# Refining a nanobody against an archaeal L7Ae family protein

The target is an archaeal ribosomal protein L7Ae/L30e/S12e/Gadd45 domain-containing protein.

Target sequence: MSVKELKEGIEEGKVVFGIKQALKVGKKAKNIFIAKDTRDSTVEKLEKAELAFDVLKSKEDLTKELNLDFACEVFCLYQGVSHKGAK

Starting nanobody, numbered sequentially along the chain: QVQLVESGGALVQPGGSLRLSCAASGFTVSTAYMRWYRQAPGKEREWVAAISSDGSYTTYEDSVKGRFTISRDDARNTVYLQMNSLKPEDTAVYYCAALVRERGPGSDREEYYNHWGQGTQVTVSS

Predicted complex (target, then binder):
Amino acid sequence: MSVKELKEGIEEGKVVFGIKQALKVGKKAKNIFIAKDTRDSTVEKLEKAELAFDVLKSKEDLTKELNLDFACEVFCLYQGVSHKGAK
Amino acid sequence: QVQLVESGGALVQPGGSLRLSCAASGFTVSTAYMRWYRQAPGKEREWVAAISSDGSYTTYEDSVKGRFTISRDDARNTVYLQMNSLKPEDTAVYYCAALVRERGPGSDREEYYNHWGQGTQVTVSS
């Protein structure tokens, strides 16, 4: 499980961003990732929702490495070919 | 210094049971998000089970639900994985992982860090 997997998922349109979107996908997610500087309240929400997740790099490092226009704490890779959960 | 040491892996017949242990040092398991992962030969490491930092919730990968139980003994600073009804597809190296809040180098804030054990081999075969 790595930043490479997340980058590939973003390019394929299989990633949703943020805690609210991750909670909507829930246990249907293939993988959930968080930044290492994620707020405690966000981590608590994931734990209370009984969701598995892994920790990657800081928000700043992820923004640069993933070529994002925004900082993000939570990334949710979902399965399937549909993009109905994305904006 | 954080360390995680897994034990209890063995060769077992299908339908059998094992209990894996993960002894932790350098942090208190009741303040961390503890997880089990496994890696079968030629495959990527995959998540198996997790227990929340306050111990109030457990969660499992679908294929092990009802068969595996993660638990914690705070007095021994140890996390367990009870594996029942074992199948050949459960054959893997099992890793304990901890998500720990700690102050990193050059930071005045605590951040989350992953720590991994060395793994213990579970083999389910006739």

Every structure and binding outcome here comes from computation, not measurement.

## Round 1: Lys101

We begin with lysine in place of Arg101, a CDR3 residue that rests against the target's Asp40 and forms a salt bridge with it. The predicted consequence for complex formation is no real difference, so the starting design remains the parent sequence.

Lysine keeps both interactions, suggesting that either positive side chain suits this acidic spot. Elsewhere, binder Thr59 loses its hydrogen bond to target Glu50.

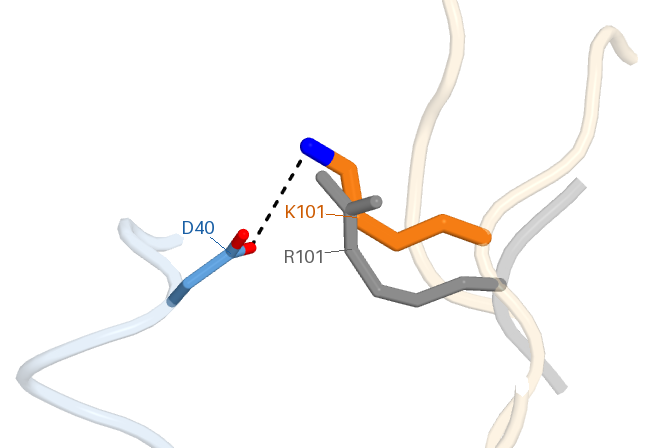
Lysine in place of Arg101 beside target Asp40, with the old side chain gray, the new one orange and the target blue. The close-ups each come from a single predicted structure, whose polar contacts are dashed; the text goes by what most predictions agree on, which may be fewer bonds.

## Round 2: Thr33

Next comes threonine in place of Tyr33. This CDR1 tyrosine lies against target Glu47 and Phe53 and hydrogen-bonds to the backbone of Leu51. The computed verdict is reduced binding.

The variant cannot be placed reliably on the target. Threonine is probably too short to cover the same surface or reach that backbone.

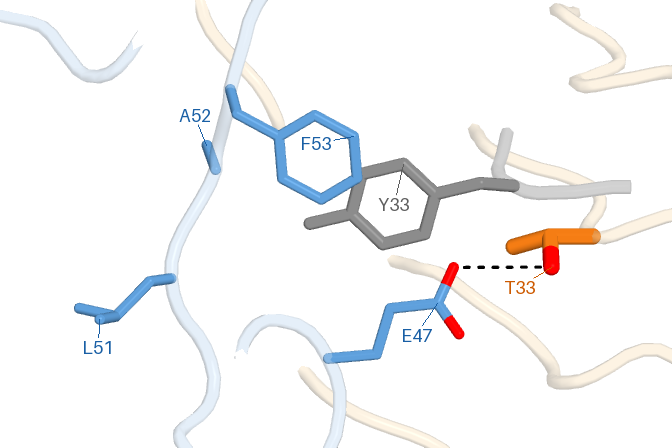
Threonine in place of Tyr33, with target Glu47, Leu51 and Phe53.

## Round 3: Arg57 and His101

Here arginine stands in place of Tyr57, which touches target Lys48 and Glu50 from CDR2, and histidine in place of Arg101, the partner of target Asp40. If both substitutions are made, the nanobody is expected to bind far worse.

No dependable complex emerges. Histidine, mostly uncharged at neutral pH, may forfeit the salt bridge, but the two effects cannot be separated.

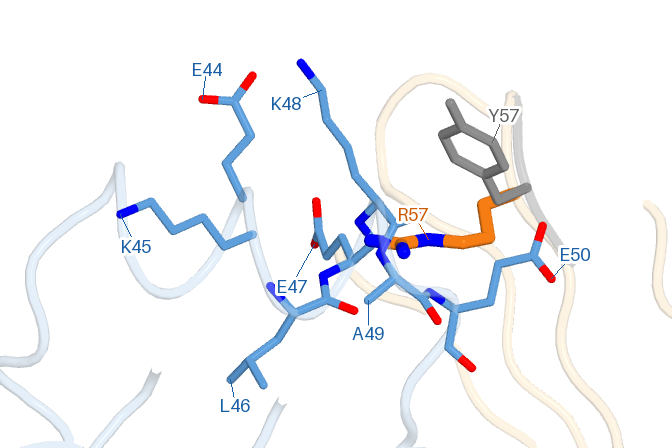
Arginine in place of Tyr57, overlaid on the parent's pose near target Lys48 and Glu50.

## Round 4: Tyr58 and Glu114

This round puts tyrosine in place of Thr58 in CDR2 and glutamate in place of Asn114 in CDR3. The threonine only grazes target Glu50, while the asparagine contacts target Val55 and hydrogen-bonds to its backbone. As modelled, this variant may well bind less tightly than the parent sequence.

Its placement is uncertain. Losing the asparagine's hydrogen bond is one possible cause, and added bulk at position 58 another.

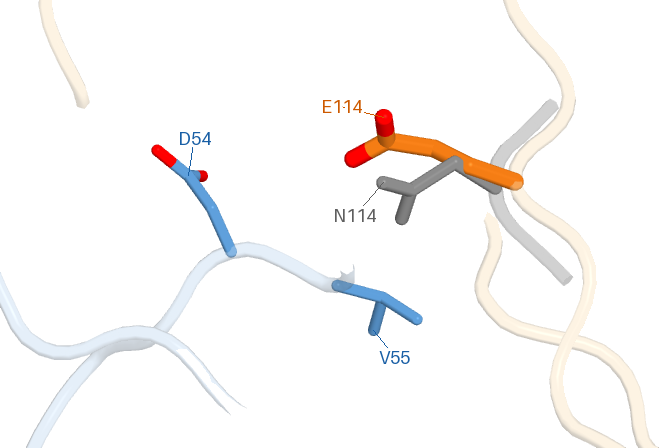
Glutamate in place of Asn114, with target Asp54 and Val55.

## Round 5: Trp114

Tryptophan in place of Asn114 now alters the partner of target Val55 by itself. The predicted consequence for binding is a loss.

There is no trustworthy pose to inspect. Since both replacements here accompany a decline, a small neutral amide may fit best against this stretch of target backbone.

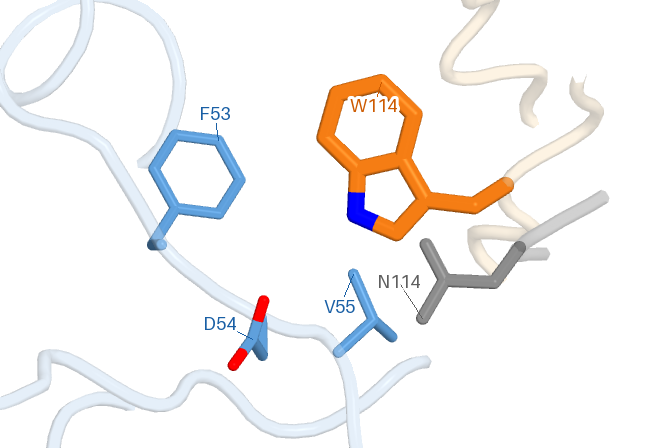
Tryptophan in place of Asn114, with target Phe53, Asp54 and Val55.

## Round 6: Phe35 and Glu59

Phenylalanine in place of Arg35 comes with glutamate in place of Thr59. The CDR1 arginine forms a salt bridge with target Asp54 and hydrogen-bonds to the backbone of Phe53. The CDR2 threonine touches target Glu50 and bonds to its backbone. The computed verdict is sharply reduced binding.

No convincing arrangement is found. Plausibly, removing a positive charge and adding a negative one both work against this acidic surface.

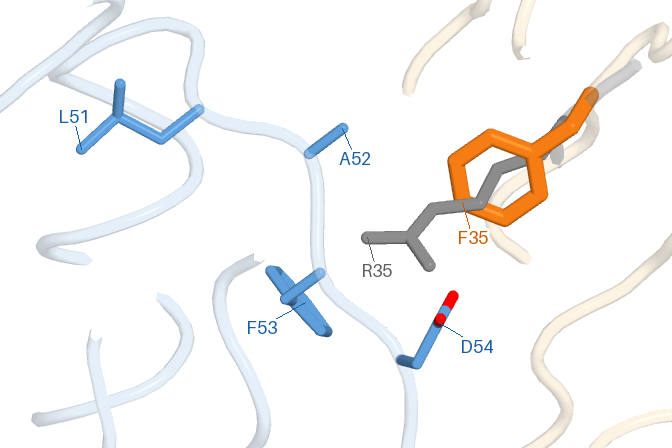
Phenylalanine in place of Arg35, with target Phe53 and Asp54.

## Round 7: Leu33, Gln35 and Thr113

This variant has leucine in place of Tyr33, glutamine in place of Arg35 and threonine in place of Tyr113. The original CDR1 pair engages target Glu47, Leu51, Phe53 and Asp54, while the CDR3 tyrosine brushes Lys36. With these substitutions, the nanobody is predicted to bind worse.

The new contacts are unresolved. The CDR1 changes are the likelier cause, because they remove an aromatic ring and a charge that both meet the target.

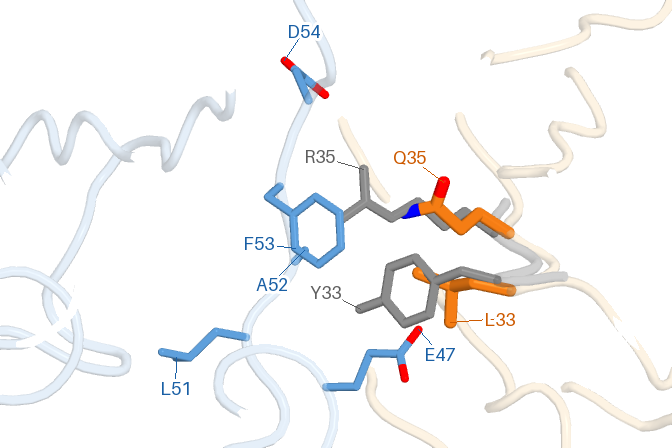
Leucine in place of Tyr33 and glutamine in place of Arg35, with target Glu47, Phe53 and Asp54.

## Round 8: Gly57

Glycine in place of Tyr57 removes the CDR2 side chain that leans on target Lys48 and Glu50. Taken alone, this variant may well bind as tightly as the parent sequence, according to the prediction, and it is not carried forward.

Glycine retains only a glancing contact with target Glu50, so the ring appears dispensable. Binder Glu44 also no longer sits near the like-charged target Glu5, which might offset a small loss.

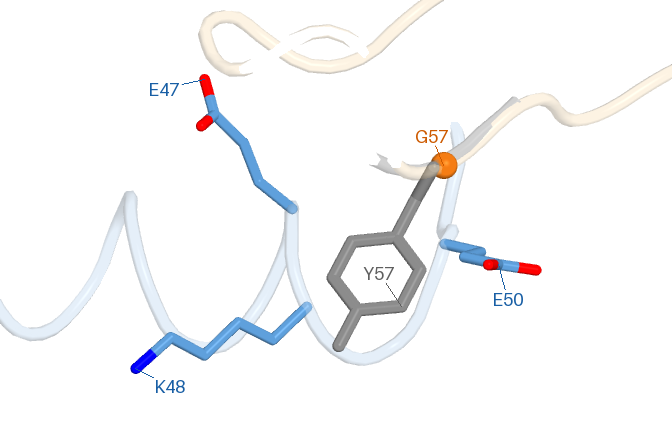
Glycine in place of Tyr57, with target Glu47, Lys48 and Glu50.

## Round 9: Phe35

Phenylalanine in place of Arg35 returns alone, replacing the partner of target Phe53 and Asp54. The modelled effect on complex formation is a loss.

No reliable pose results, but phenylalanine can supply neither the salt bridge nor the side-chain hydrogen bond. The decline is smaller than in round 6, suggesting that binder Glu59 adds harm there.

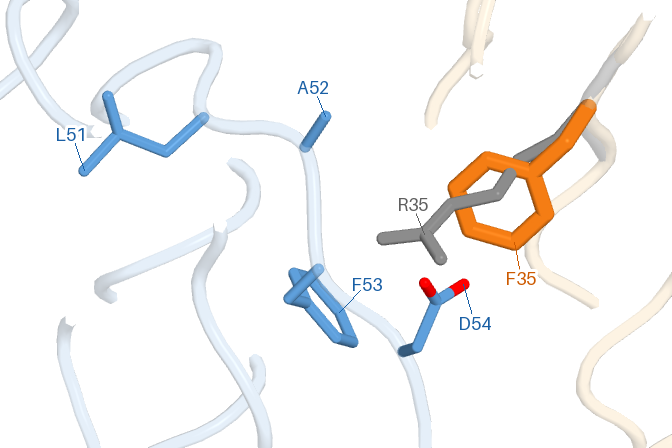
Phenylalanine in place of Arg35, overlaid on the parent's pose near target Phe53 and Asp54.

## Round 10: Pro110

Proline in place of Glu110 changes a CDR3 residue with no persistent target contact. The predicted verdict is improved binding, and this variant becomes the parent sequence.

Proline makes no lasting contact either, so contacts do not explain the gain. It may stiffen the loop, or removing a negative charge may ease the approach to an acidic patch.

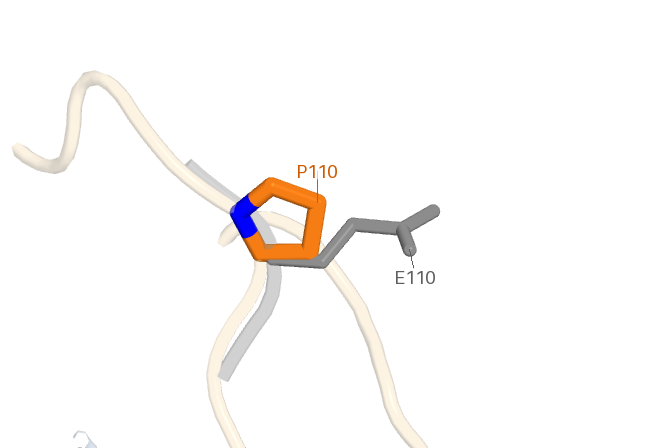
Proline in place of Glu110, with no target residue near enough to draw.

## Round 11: Gly35 and Gly53

Glycine goes in place of both Arg35, which pairs with target Asp54, and Ser53, whose backbone hydrogen-bonds to target Glu47 from CDR2. If both are replaced, the nanobody is expected to bind far worse.

The complex is poorly defined. The missing salt bridge probably matters, and glycine's flexibility may also loosen CDR2.

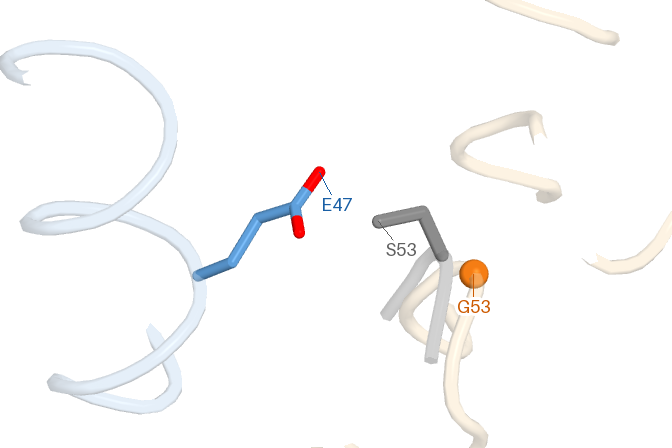
Glycine in place of Ser53, overlaid on the parent's pose beside target Glu47.

## Round 12: Ile99 and Thr107

CDR3 receives isoleucine in place of Leu99, which sits against target Phe53 and Val55, and threonine in place of Ser107, which has no regular partner. By prediction, this variant may well bind more tightly than the parent sequence, and both substitutions are kept.

Isoleucine touches the same residues, threonine stays free, and binder Tyr112 gains contact with target Val55. Branching nearer the backbone may fit this hydrophobic patch better, though neither substitution is tested alone.

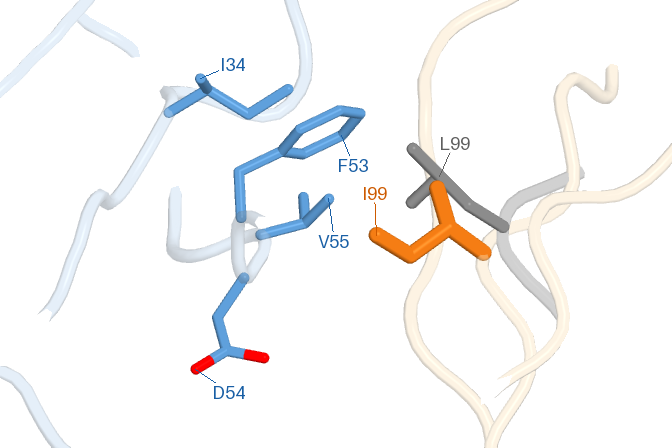
Isoleucine in place of Leu99, with target Phe53, Asp54 and Val55.

## Round 13: Trp33, Ile53 and Leu99

Now we have tryptophan in place of Tyr33, isoleucine in place of Ser53 and leucine back in place of Ile99. On the target, the tyrosine contacts Glu47 and Phe53, the serine hydrogen-bonds to Glu47, and the outgoing isoleucine covers Phe53 and Val55. The predicted consequence for binding is a large loss.

Tryptophan meets target Val43, Glu44 and Glu47 but leaves Phe53. Position 53 loses its hydrogen bonds, and leucine misses target Val55. The larger ring may shift the whole interface, although all three changes could contribute.

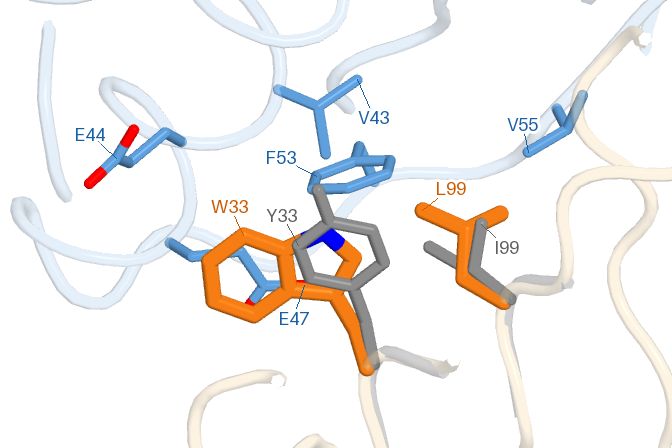
Tryptophan in place of Tyr33 and leucine in place of Ile99, with the parent overlaid on the new pose near target Val43, Glu47 and Phe53.

## Round 14: Lys35, Glu57 and Asn109

This round combines lysine in place of Arg35, glutamate in place of Tyr57 and asparagine in place of Arg109. The first position bonds to target Phe53 and Asp54, the second touches Glu50, and the third, in CDR3, has no stable partner. The computed verdict is essentially unchanged binding, so the parent sequence stays.

Lysine preserves both of arginine's interactions, which probably explains its tolerance. Glutamate still touches target Glu50 despite their like charges, asparagine remains unengaged, and binder Lys65 comes near target Lys27.

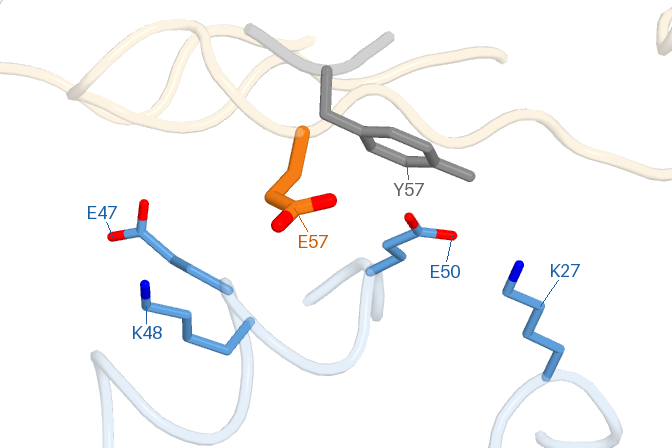
Glutamate in place of Tyr57, with target Lys27, Lys48 and Glu50.

## Round 15: Leu35, Asn52 and Val53

Leucine in place of Arg35 joins asparagine in place of Ser52 and valine in place of Ser53. The arginine holds target Phe53 and Asp54. In CDR2, Ser52 skims target Glu47 while Ser53 hydrogen-bonds to it. If these substitutions are made, binding is predicted to be worse.

Leucine and asparagine find no consistent partner, and valine scarcely reaches target Glu47. The likely cost is the loss of polar bonds to two acidic residues.

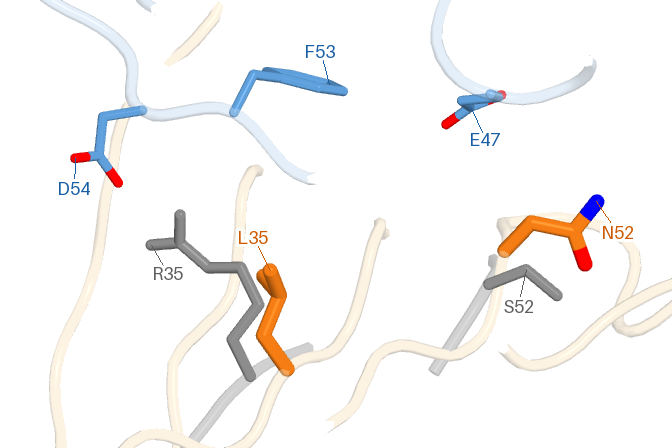
Leucine in place of Arg35 and asparagine in place of Ser52, with target Glu47, Phe53 and Asp54.

## Round 16: Arg56, Lys101 and Ala104

CDR2 takes arginine in place of Ser56, while CDR3 takes lysine in place of Arg101 and alanine in place of Gly104. Only Arg101 has a steady target partner, Asp40. This variant may well bind more tightly, as modelled, and it becomes the parent sequence.

Lysine keeps the salt bridge, the other two make no sustained contact, and binder Lys65 approaches the like-charged target Lys27. These contacts do not account for the gain. Since Lys101 alone makes little difference in round 1, extra positive charge or a less flexible CDR3 may be responsible.

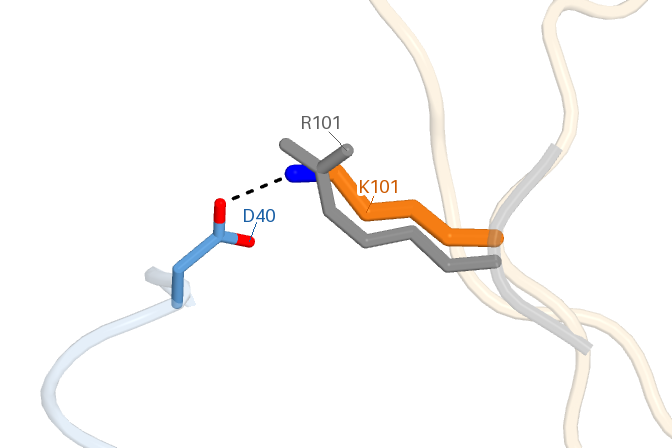
Lysine in place of Arg101, with target Asp40.

## Round 17: Leu33, Tyr59 and Val112

Here we have leucine in place of Tyr33, tyrosine in place of Thr59 and valine in place of Tyr112. The first two positions hydrogen-bond to the target backbone at Leu51 and Glu50, respectively. The CDR3 tyrosine pairs backbones with target Lys36, nestles against Lys36, Val43 and Val55, and hydrogen-bonds to Asp40. The expected effect on complex formation is a heavy loss.

No credible pose is available. Valine probably cannot span the tyrosine's site, but each substitution endangers a hydrogen bond.

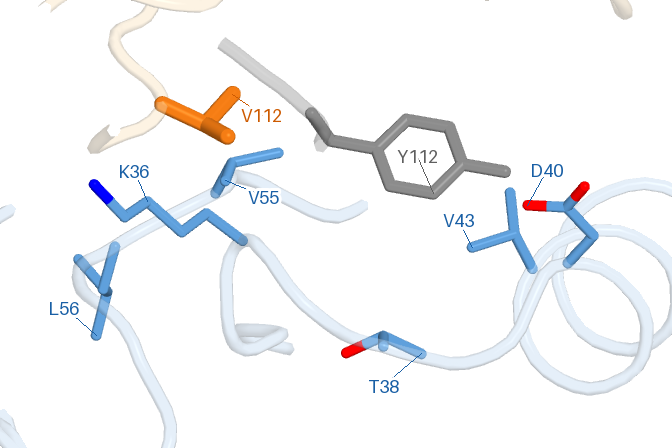
Valine in place of Tyr112, overlaid on the parent's pose near target Lys36, Asp40, Val43 and Val55.

## Round 18: Ile33, Thr52 and Asn113

This variant carries isoleucine in place of Tyr33, threonine in place of Ser52 and asparagine in place of Tyr113. Tyr33 meets target Glu47, Leu51 and Phe53, Ser52 touches target Glu47, and Tyr113 rests on target Lys36. The predicted verdict is reduced binding.

Isoleucine and threonine keep their neighbours, except that the hydrogen bond to target Leu51 disappears. Asparagine trades packing for a hydrogen bond to target Lys36. Binder Tyr57 and Glu111 also part from target Lys48 and Asp37, respectively. Several small losses may add up.

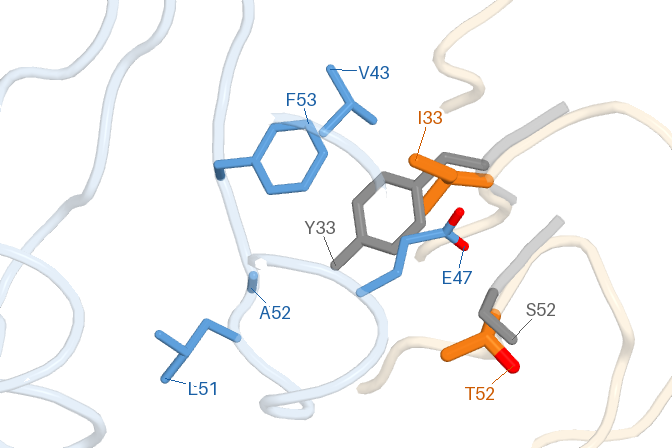
Isoleucine in place of Tyr33 and threonine in place of Ser52, with target Glu47, Leu51 and Phe53.

## The resulting design and what the target wants

The best design comes from round 16 and is predicted to bind far better than the start, in a confidently modelled complex. It carries Arg56, Ile99, Lys101, Ala104, Thr107 and Pro110.

Final sequence: QVQLVESGGALVQPGGSLRLSCAASGFTVSTAYMRWYRQAPGKEREWVAAISSDGRYTTYEDSVKGRFTISRDDARNTVYLQMNSLKPEDTAVYYCAAIVKERAPGTDRPEYYNHWGQGTQVTVSS

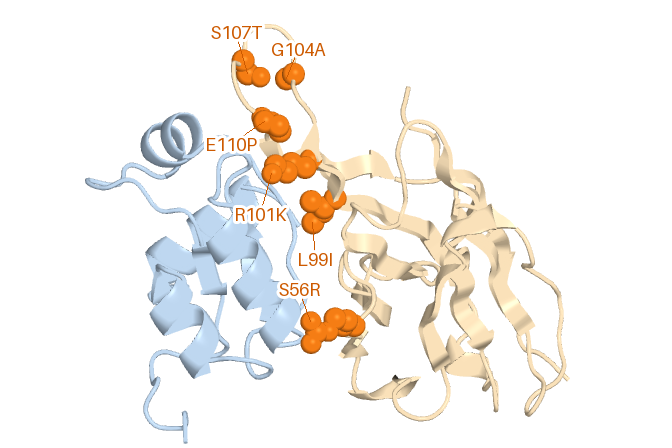
The whole final complex, with the target pale blue, the binder pale orange and the substituted side chains as orange spheres.

The predictions favor a binder that complements the target's acidic side chains and exposed backbone. Positions 35 and 101 suit arginine or lysine, facing target Asp54 and Asp40. Tyr33 and Asn114 are worth keeping for their packing and hydrogen bonds to the target backbone. Ser53, Thr59 and Tyr112 also appear valuable as hydrogen-bonding residues, although that evidence comes from combined substitutions. Position 99 suits a branched hydrophobic side chain against target Phe53 and Val55.

The predictions disfavor an uncharged residue at position 35, a smaller or bulkier replacement for Tyr33, and probably an acid at 59. Position 57 is forgiving. Every predicted gain preserves the main contacts and includes a change to a loop residue with no steady target contact, making such positions promising ones to vary.